# Fitting a nanobody to protein-L-isoaspartate O-methyltransferase

How does a binder hold a surface where greasy, polar and charged groups sit side by side? Covering a hydrophobic patch is usually favorable, but a buried polar group needs a partner to replace the water it loses. This site on protein-L-isoaspartate O-methyltransferase from Alphaproteobacteria poses that problem across a helix, a stretch of strand and loops, one of which carries adjacent opposite charges.

Target sequence: MTHFDILRKNMVNSQLLPNAITSKELLNAFRQLKRESFVPASQQAMAYIDRDLQINISAKDGDERFLLDPMVQAKLIQAASVKPTDIVLDVACATGYSTALLAQLANMVVGIEANAKIAELAALHIEQQEIDNAVIICDPLADGYKKEAPYDVIVINGLVEQVPQELFDQLAEDGRLIAVEVSDKSTISAPLGHAFLYHKTHNVVAKRMIFDASPTKLDDFNKLVEFVL

Starting nanobody: QVQLQESGGGLVQAGGSLRLSCAVSGITVSTNFMYWYRQAPGKQRELVAIIMTDGITIYADSAKGRFTISRDNTKNTVYLQMDNLKPEDTAVYYCNAYVSGRDYWGQGTQVTVSS

This is the structural model for those sequences.
Amino acid sequence: MTHFDILRKNMVNSQLLPNAITSKELLNAFRQLKRESFVPASQQAMAYIDRDLQINISAKDGDERFLLDPMVQAKLIQAASVKPTDIVLDVACATGYSTALLAQLANMVVGIEANAKIAELAALHIEQQEIDNAVIICDPLADGYKKEAPYDVIVINGLVEQVPQELFDQLAEDGRLIAVEVSDKSTISAPLGHAFLYHKTHNVVAKRMIFDASPTKLDDFNKLVEFVL
Amino acid sequence: QVQLQESGGGLVQAGGSLRLSCAVSGITVSTNFMYWYRQAPGKQRELVAIIMTDGITIYADSAKGRFTISRDNTKNTVYLQMDNLKPEDTAVYYCNAYVSGRDYWGQGTQVTVSS
């Protein structure tokens, strides 16, 4: 058993199981997938910490990304109730870890990232893991990816100010979208998010709150600021 | 409820050693990840060391080989042994835990390393 195997077992036993992650298929996905393989060599020692991991992809402008802490990642995926027949859009897939987890559960996964260098790295990781039911797309996050729509599941991997209508339009009938939205009670020093599950039936989207989390914010989903001249 | 209290900082010459303590209440050090961070003047707070629930330790590159994180489960206390200290280790050192989506910080203890 390697050092990373011990850390990965610890992740399941100390971060997932105590926090109501009960899906056997999802737990198995976390046990099998080597999270360290999605992290640069200089940061691999931190792959299994219990908070978001900022990934430093060296280079300039917009190369920063994060992996969600394992508990929040697991709660988002579990709440989406992914089925083996589902087509999934994985928004802000970063280096491809969430896409690879989803690929073990779903029929097909489309991962999307806005930065070309990050998307290229995610695609490389998917290839290295020999995952044949996932593809990585480089496009603006808020646009989703219409060419493979509709999706049975959309997962957004970070804190957003709002979910754009375009993503709801890409949901299939009976489709689910899971996102963490900024709470009215958030402060700069104590950001607070509410995870909402959106469910589309008969072209109507209803939402319900499922858990609280404070993941790293995705500025791609900021509300527009209205200026008065 | 969750309270973290650091102690053991002070002034030390380069090459010297210090041992920091973090007394913890409201959570159990053996069932939570415990962190040491530091913040030098004018710089961002940076990670130093982690001790995981099963006792596995992780270190930032700047601390590796010189610092040792440990805990005493009977005293519910986390330690940072700092050896071969350098002037660049001068900072306020913070104990931290991330519990149920919230960061908990101690007040910090000053470490000053003279050249």

All structures and binding effects here are computed rather than observed. Residues are numbered sequentially along each chain, not by an antibody scheme. Each step edits the baseline, the best design so far.

## The target's helix and its surroundings

Step 1 is F33Y+G55D+G101R. The binder's Phe33, in CDR1, rests against target Gln15, Ile49 and Asp50. Its Gly55, in CDR2, has no lasting contact, and its Gly101, in CDR3, grazes target Ser214. Does binding go up, go down or stay flat?

Prediction: Up, by a lot, and this becomes the baseline. Tyr33 keeps the ring's contacts, adds target Ser14 and hydrogen-bonds to target Asn10 and Gln15. Arg101 lies against target Asp212 and Ala213, while Asp55 finds no steady partner. The new hydroxyl and the arginine's reach may both help, but their shares cannot be separated.

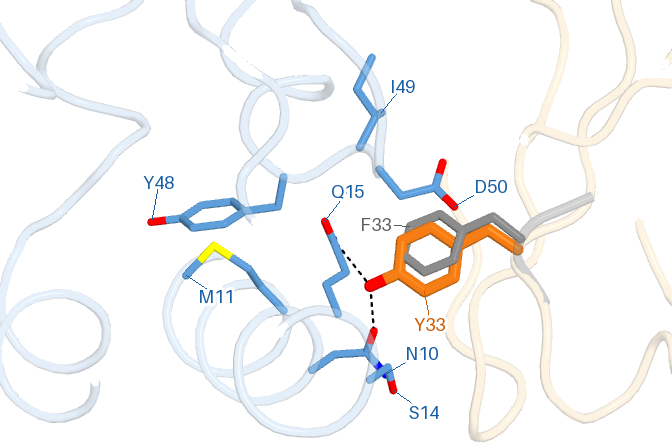
F33Y near target Asn10, Gln15 and Asp50, with the old side chain gray, the new one orange and the target's residues blue. Only one of the repeated predictions is pictured each time, with dashes for its possible hydrogen bonds; a bond that most other predictions lack is treated as absent in the text.

Step 2 is I58V. In CDR2, Ile58 touches target Leu7, Ala45 and Met46. What consequence does this edit have for binding?

Prediction: Binding becomes stronger, and Val58 is kept. It gives up target Met46 but holds the other contacts, and the backbone of binder Thr57 gains a hydrogen bond to target His3. The shorter side chain may let CDR2 settle against the helix.

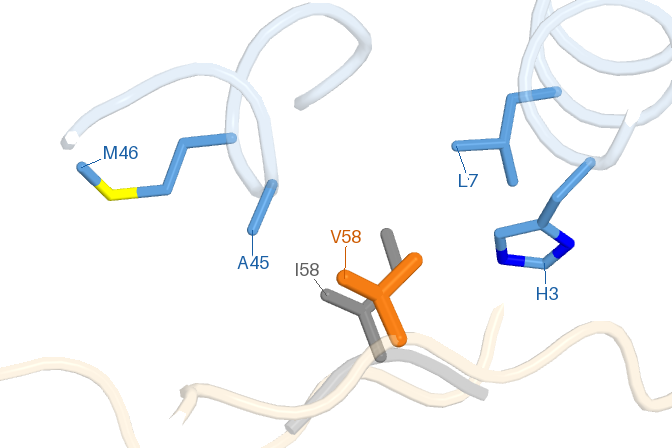
I58V beside target His3, Leu7, Ala45 and Met46.

Step 3 is D54E+I56V+D103E. In CDR2, Asp54 brushes target Asn10, and Ile56 meets target Ile6 and Asn10. In CDR3, Asp103 forms a salt bridge with target Arg51. Is this combination bad news for binding?

Prediction: No, it's good news, and all three edits join the baseline. Glu54 has no steady contact, Val56 retains target Ile6, and Glu103 preserves the salt bridge. Binder Met52 now touches target Asn10. These modest shifts do not clearly explain the gain.

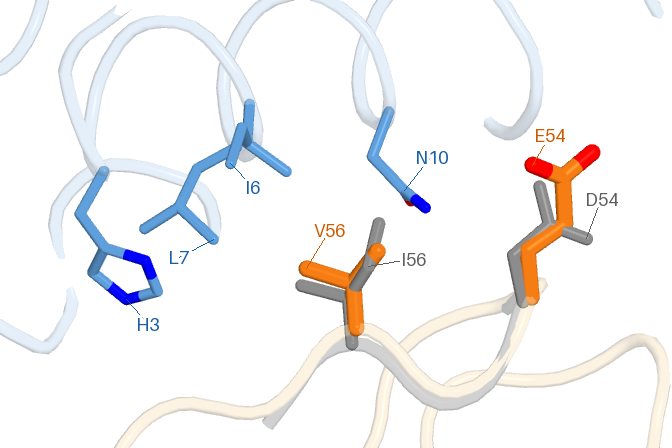
I56V and D54E near target Ile6, Leu7 and Asn10.

## The target's Asp50 and Arg51

Step 4 is Y98L. The ring of Tyr98, in CDR3, lies against target Asp50 and Arg51. Tighter or looser binding?

Prediction: Looser, so Tyr98 stays. Leu98 reaches only the arginine. A broad, flat ring probably covers this charged pair better than a branched aliphatic chain does.

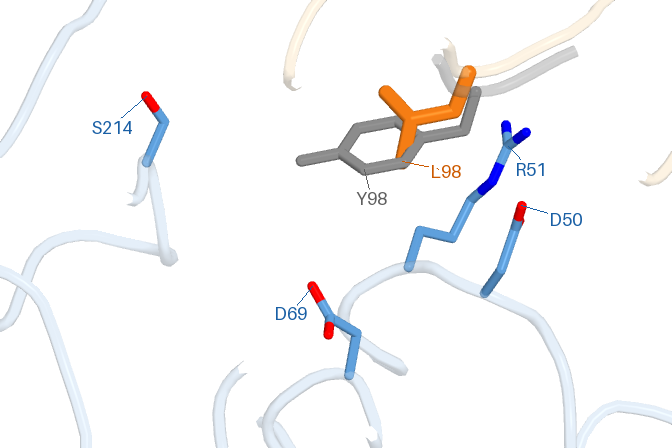
Y98L beside target Asp50 and Arg51.

Step 5 is Y59V+A97Q+Y98T. Besides that same ring, it replaces CDR2's Tyr59 and CDR3's Ala97, which skim target Ala45 and Arg51, respectively. Does the variant bind less or more avidly than the baseline?

Prediction: Far less avidly, and the edits are dropped. Binder Thr98 and Tyr37 hydrogen-bond to target Arg51, but Glu103 loses its salt bridge. The new bonds seem unable to repay the lost ring and ion pair, though the other edits may also cost something.

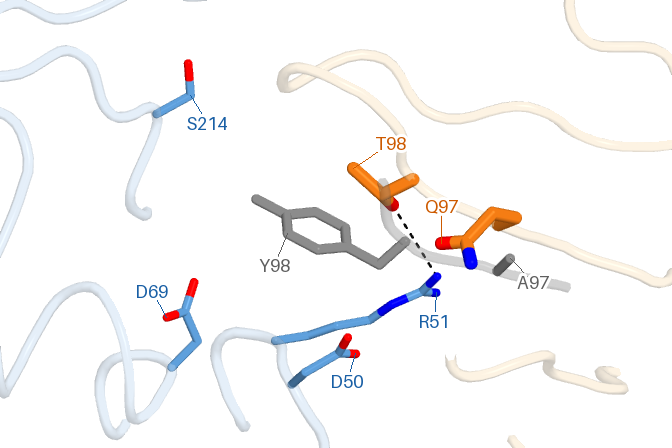
Y98T and A97Q near target Asp50 and Arg51.

Step 6 is Y35R+Y59L+A97P. In CDR1, Tyr35 hydrogen-bonds to the side chain and backbone of target Asp50 and leans on target Ile49 and Arg51. Binder Tyr59 and Ala97 make only glancing contacts. Is binding up, down or flat?

Prediction: Sharply down, leaving the baseline unchanged. No reliable bound arrangement emerges, so contacts cannot explain the loss. Arg35 might repel target Arg51, and proline might distort the base of CDR3.

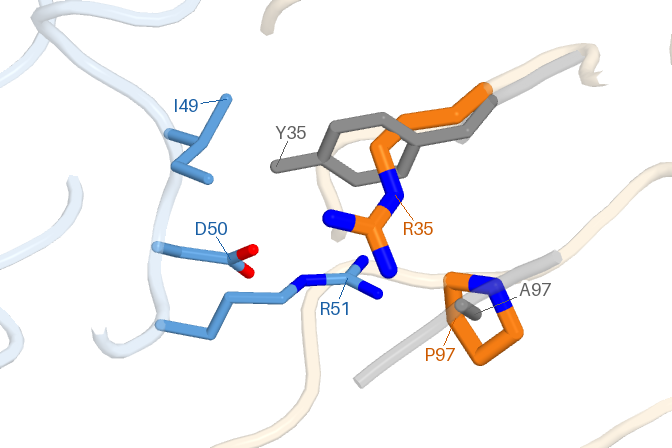
Y35R and A97P laid onto the baseline's pose, near target Ile49, Asp50 and Arg51.

## Where helix and loop meet

Step 7 is Y33N+Y98F+R101D. Binder Tyr33 spans target Asn10, Ser14, Gln15 and Asp50. Tyr98 covers the target's charged pair, and Arg101 lies along target Asp212, Ala213 and Ser214. What happens to binding?

Prediction: It becomes much weaker, and the baseline stands. The variant cannot be placed with confidence. Asn33 may be too short to span the gap, and Asp101 may repel target Asp212.

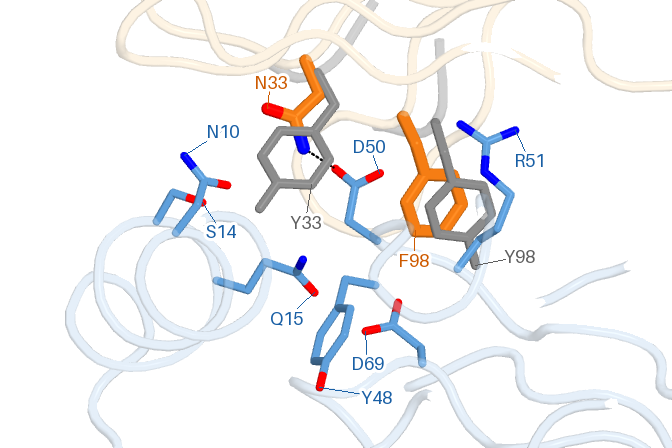
Y33N and Y98F with target Asn10, Gln15, Asp50 and Arg51.

Step 8 is Y33H+N96D+Y98H. It changes the same two tyrosines, along with CDR3's Asn96, which hydrogen-bonds to target Arg51. May I ask whether this is bad news for binding?

Prediction: Yes, very bad news, and nothing is kept. Asp96 gains a salt bridge to target Arg51, but His98 loses target Asp50, and His33 hydrogen-bonds to target Ser14 instead of Asn10 and Gln15. The extra ion pair apparently cannot offset what the smaller rings give up.

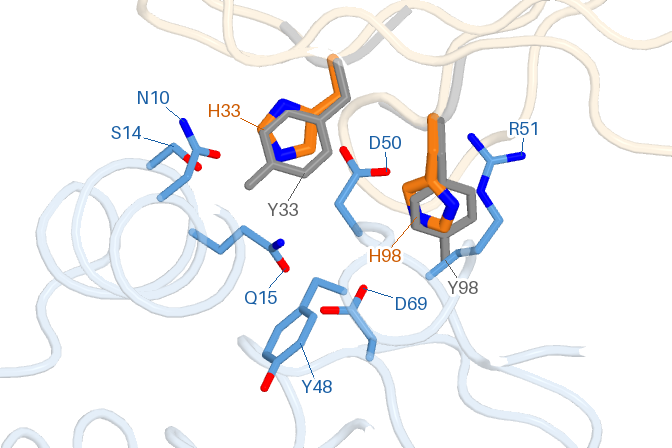
Y33H and Y98H near target Ser14, Asp50 and Arg51.

Step 9 is Y33E+V56I+A97Q. Binder Tyr33 links the target's helix and loop, Val56 touches target Ile6, and Ala97 grazes target Arg51. Tighter or looser?

Prediction: Much looser, so the baseline holds. Ile56 adds contact with target Asn10, but Glu33 engages only target Asp50, hydrogen-bonding to its backbone. Releasing the helix and placing two acids together are plausible costs.

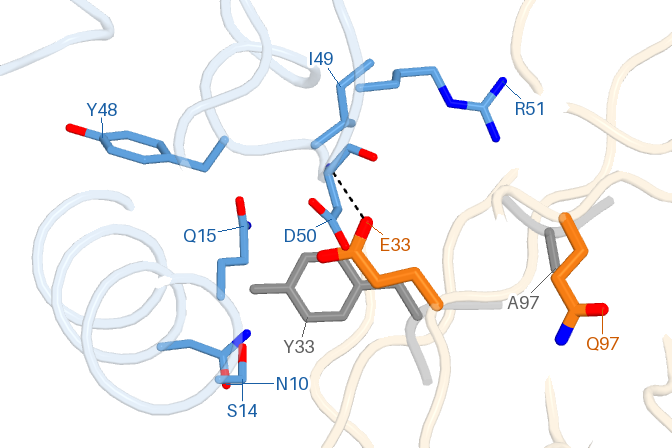
Y33E and A97Q near target Gln15, Asp50 and Arg51.

Step 10 is Y33F+V56I+R101G. It restores the starting residues where the binder's Tyr33 bonds to the helix, Val56 meets target Ile6 and Arg101 reaches the target's strand. Does the variant bind less or more avidly?

Prediction: Far less avidly, and it is set aside. Phe33 touches target Gln15 and Asp50 without hydrogen bonds, Ile56 adds target Asn10, and Gly101 scarcely reaches target Ser214. This suggests that the hydroxyl, the arginine or both matter.

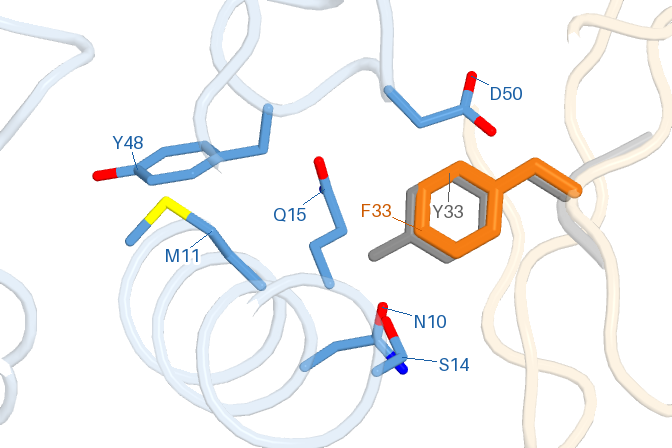
Y33F among target Asn10, Ser14, Gln15 and Asp50.

## Along the target's loop from Ala45 to Arg51

Step 11 is Y35F+I50L+Y59H. Binder Tyr35 hydrogen-bonds to target Asp50. In CDR2, Ile50 brushes target Ala45 and Ile49, and Tyr59 skims the same alanine. Up, down or flat for binding?

Prediction: Far down, with no change of baseline. Phe35 still rests on target Ile49 and Arg51 but cannot hydrogen-bond to Asp50. Binder Leu50 and His59 make little or no contact. The missing hydroxyl is the likeliest cause, though it is not tested alone.

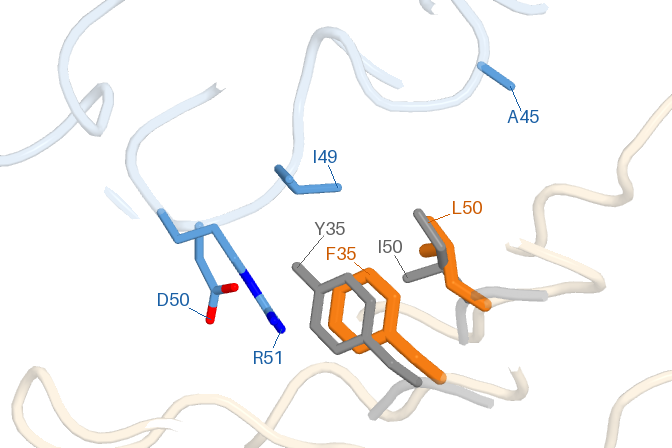
Y35F and I50L beside target Ala45, Ile49, Asp50 and Arg51.

Step 12 is Y33N+V58S+R101G. The binder's Tyr33 and Arg101 hold the target's helix and strand, while its Val58 sits on target Leu7 and Ala45. What is the consequence for binding?

Prediction: It becomes much weaker, and the edits are discarded. Ser58 keeps target Leu7 and hydrogen-bonds to the backbone of Ala45. However, Asn33 retains only target Asp50 and Gly101 has no lasting contact, losses that probably outweigh the new bond.

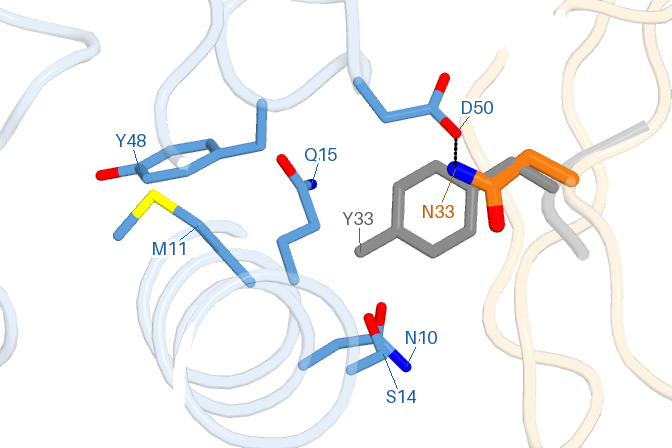
Y33N near target Asn10, Gln15 and Asp50.

Step 13 is Y33L+Y59F+Y98A. Of these binder tyrosines, Tyr33 bridges helix and loop, Tyr59 grazes target Ala45, and Tyr98 covers target Asp50 and Arg51. Is replacing them bad news for binding?

Prediction: Yes, very bad, and the baseline remains. Leu33 touches only target Asp50, Phe59 has no steady partner, and Ala98 hardly reaches the charged pair. Hydrophobicity alone seems a poor substitute for tyrosine's shape and polarity.

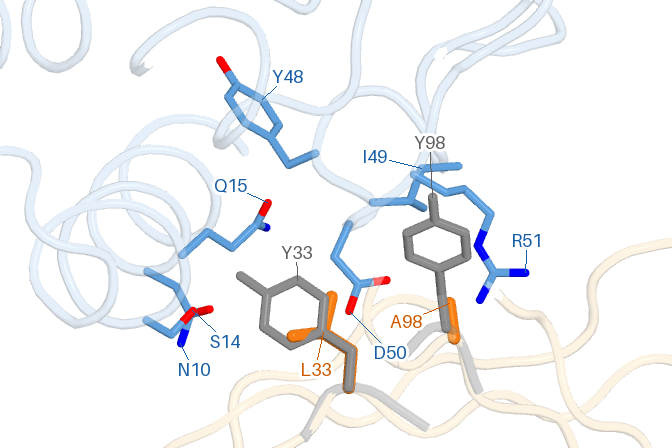
Y33L and Y98A near target Gln15, Asp50 and Arg51.

Step 14 is Y35R+I50P+Y98D. Binder Tyr35 and Tyr98 both engage target Asp50 and Arg51, while binder Ile50 lightly touches the same loop. Tighter or looser after these edits?

Prediction: Much looser, and none is carried forward. The modelled complex is too uncertain to read. New charges may fit poorly where the rings sit, and proline may disturb the binder's backbone.

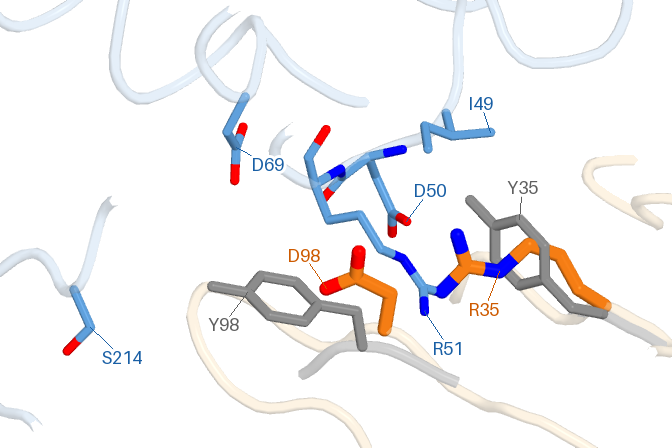
Y98D and Y35R laid onto the baseline's pose, near target Asp50, Arg51 and Asp69.

Step 15 is Y35F+I50L+V58I. The binder's Tyr35 bonds to target Asp50, its Ile50 skims that loop, and its Val58 meets target Leu7 and Ala45. Does this variant bind less or more avidly than the baseline?

Prediction: Far less avidly, so it is not kept. There is no dependable placement to inspect. The edits remove the same hydroxyl as step 11 and reverse step 2, and either could contribute.

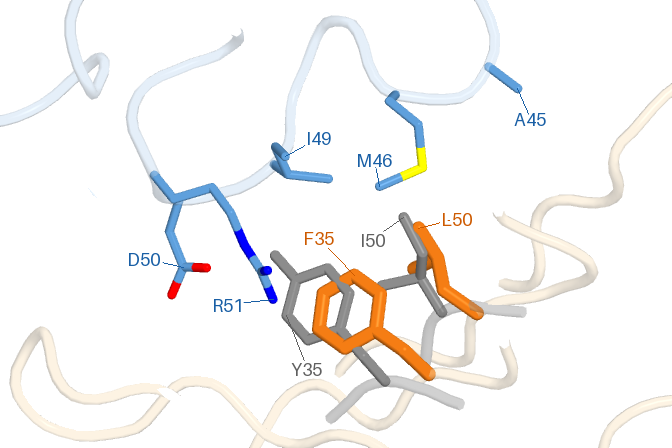
Y35F and I50L with target Met46, Ile49, Asp50 and Arg51.

## The whole interface

The best design is the baseline reached in step 3, F33Y+D54E+G55D+I56V+I58V+G101R+D103E. It is predicted to bind far better than the start, with a confidently modelled interface.

Final nanobody: QVQLQESGGGLVQAGGSLRLSCAVSGITVSTNYMYWYRQAPGKQRELVAIIMTEDVTVYADSAKGRFTISRDNTKNTVYLQMDNLKPEDTAVYYCNAYVSRREYWGQGTQVTVSS

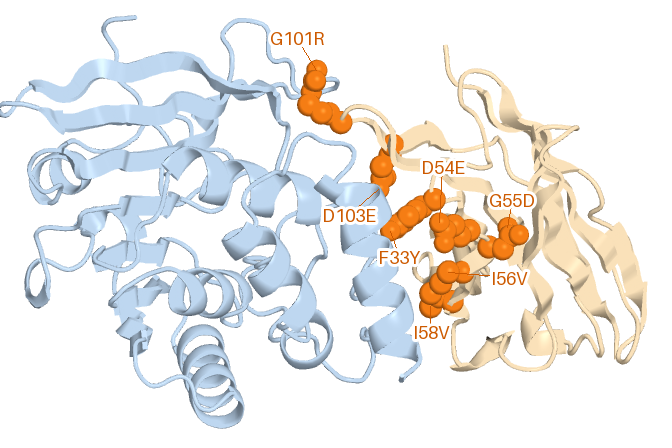
The final complex, with the target pale blue, the binder pale orange and side chains that differ from the start as orange spheres.

What does this target want? The predictions favor tyrosines at binder positions 33, 35 and 98. The first hydrogen-bonds to target Asn10 and Gln15, the second bonds to target Asp50, and the third covers target Asp50 and Arg51. Around them, the favored binder offers that arginine an amide at 96 and an acid at 103, lays Arg101 along the target's strand, and meets the helix with a hydrogen-bonding Thr53 and compact valines at 56 and 58.

Only positions 58 and 98 are tested alone, so the other preferences are inferred from combined edits and contacts. Within that limit, the predictions argue against shrinking or charging the three tyrosines, removing the hydroxyls at 33 and 35, shortening Arg101, or putting proline at 50 or 97.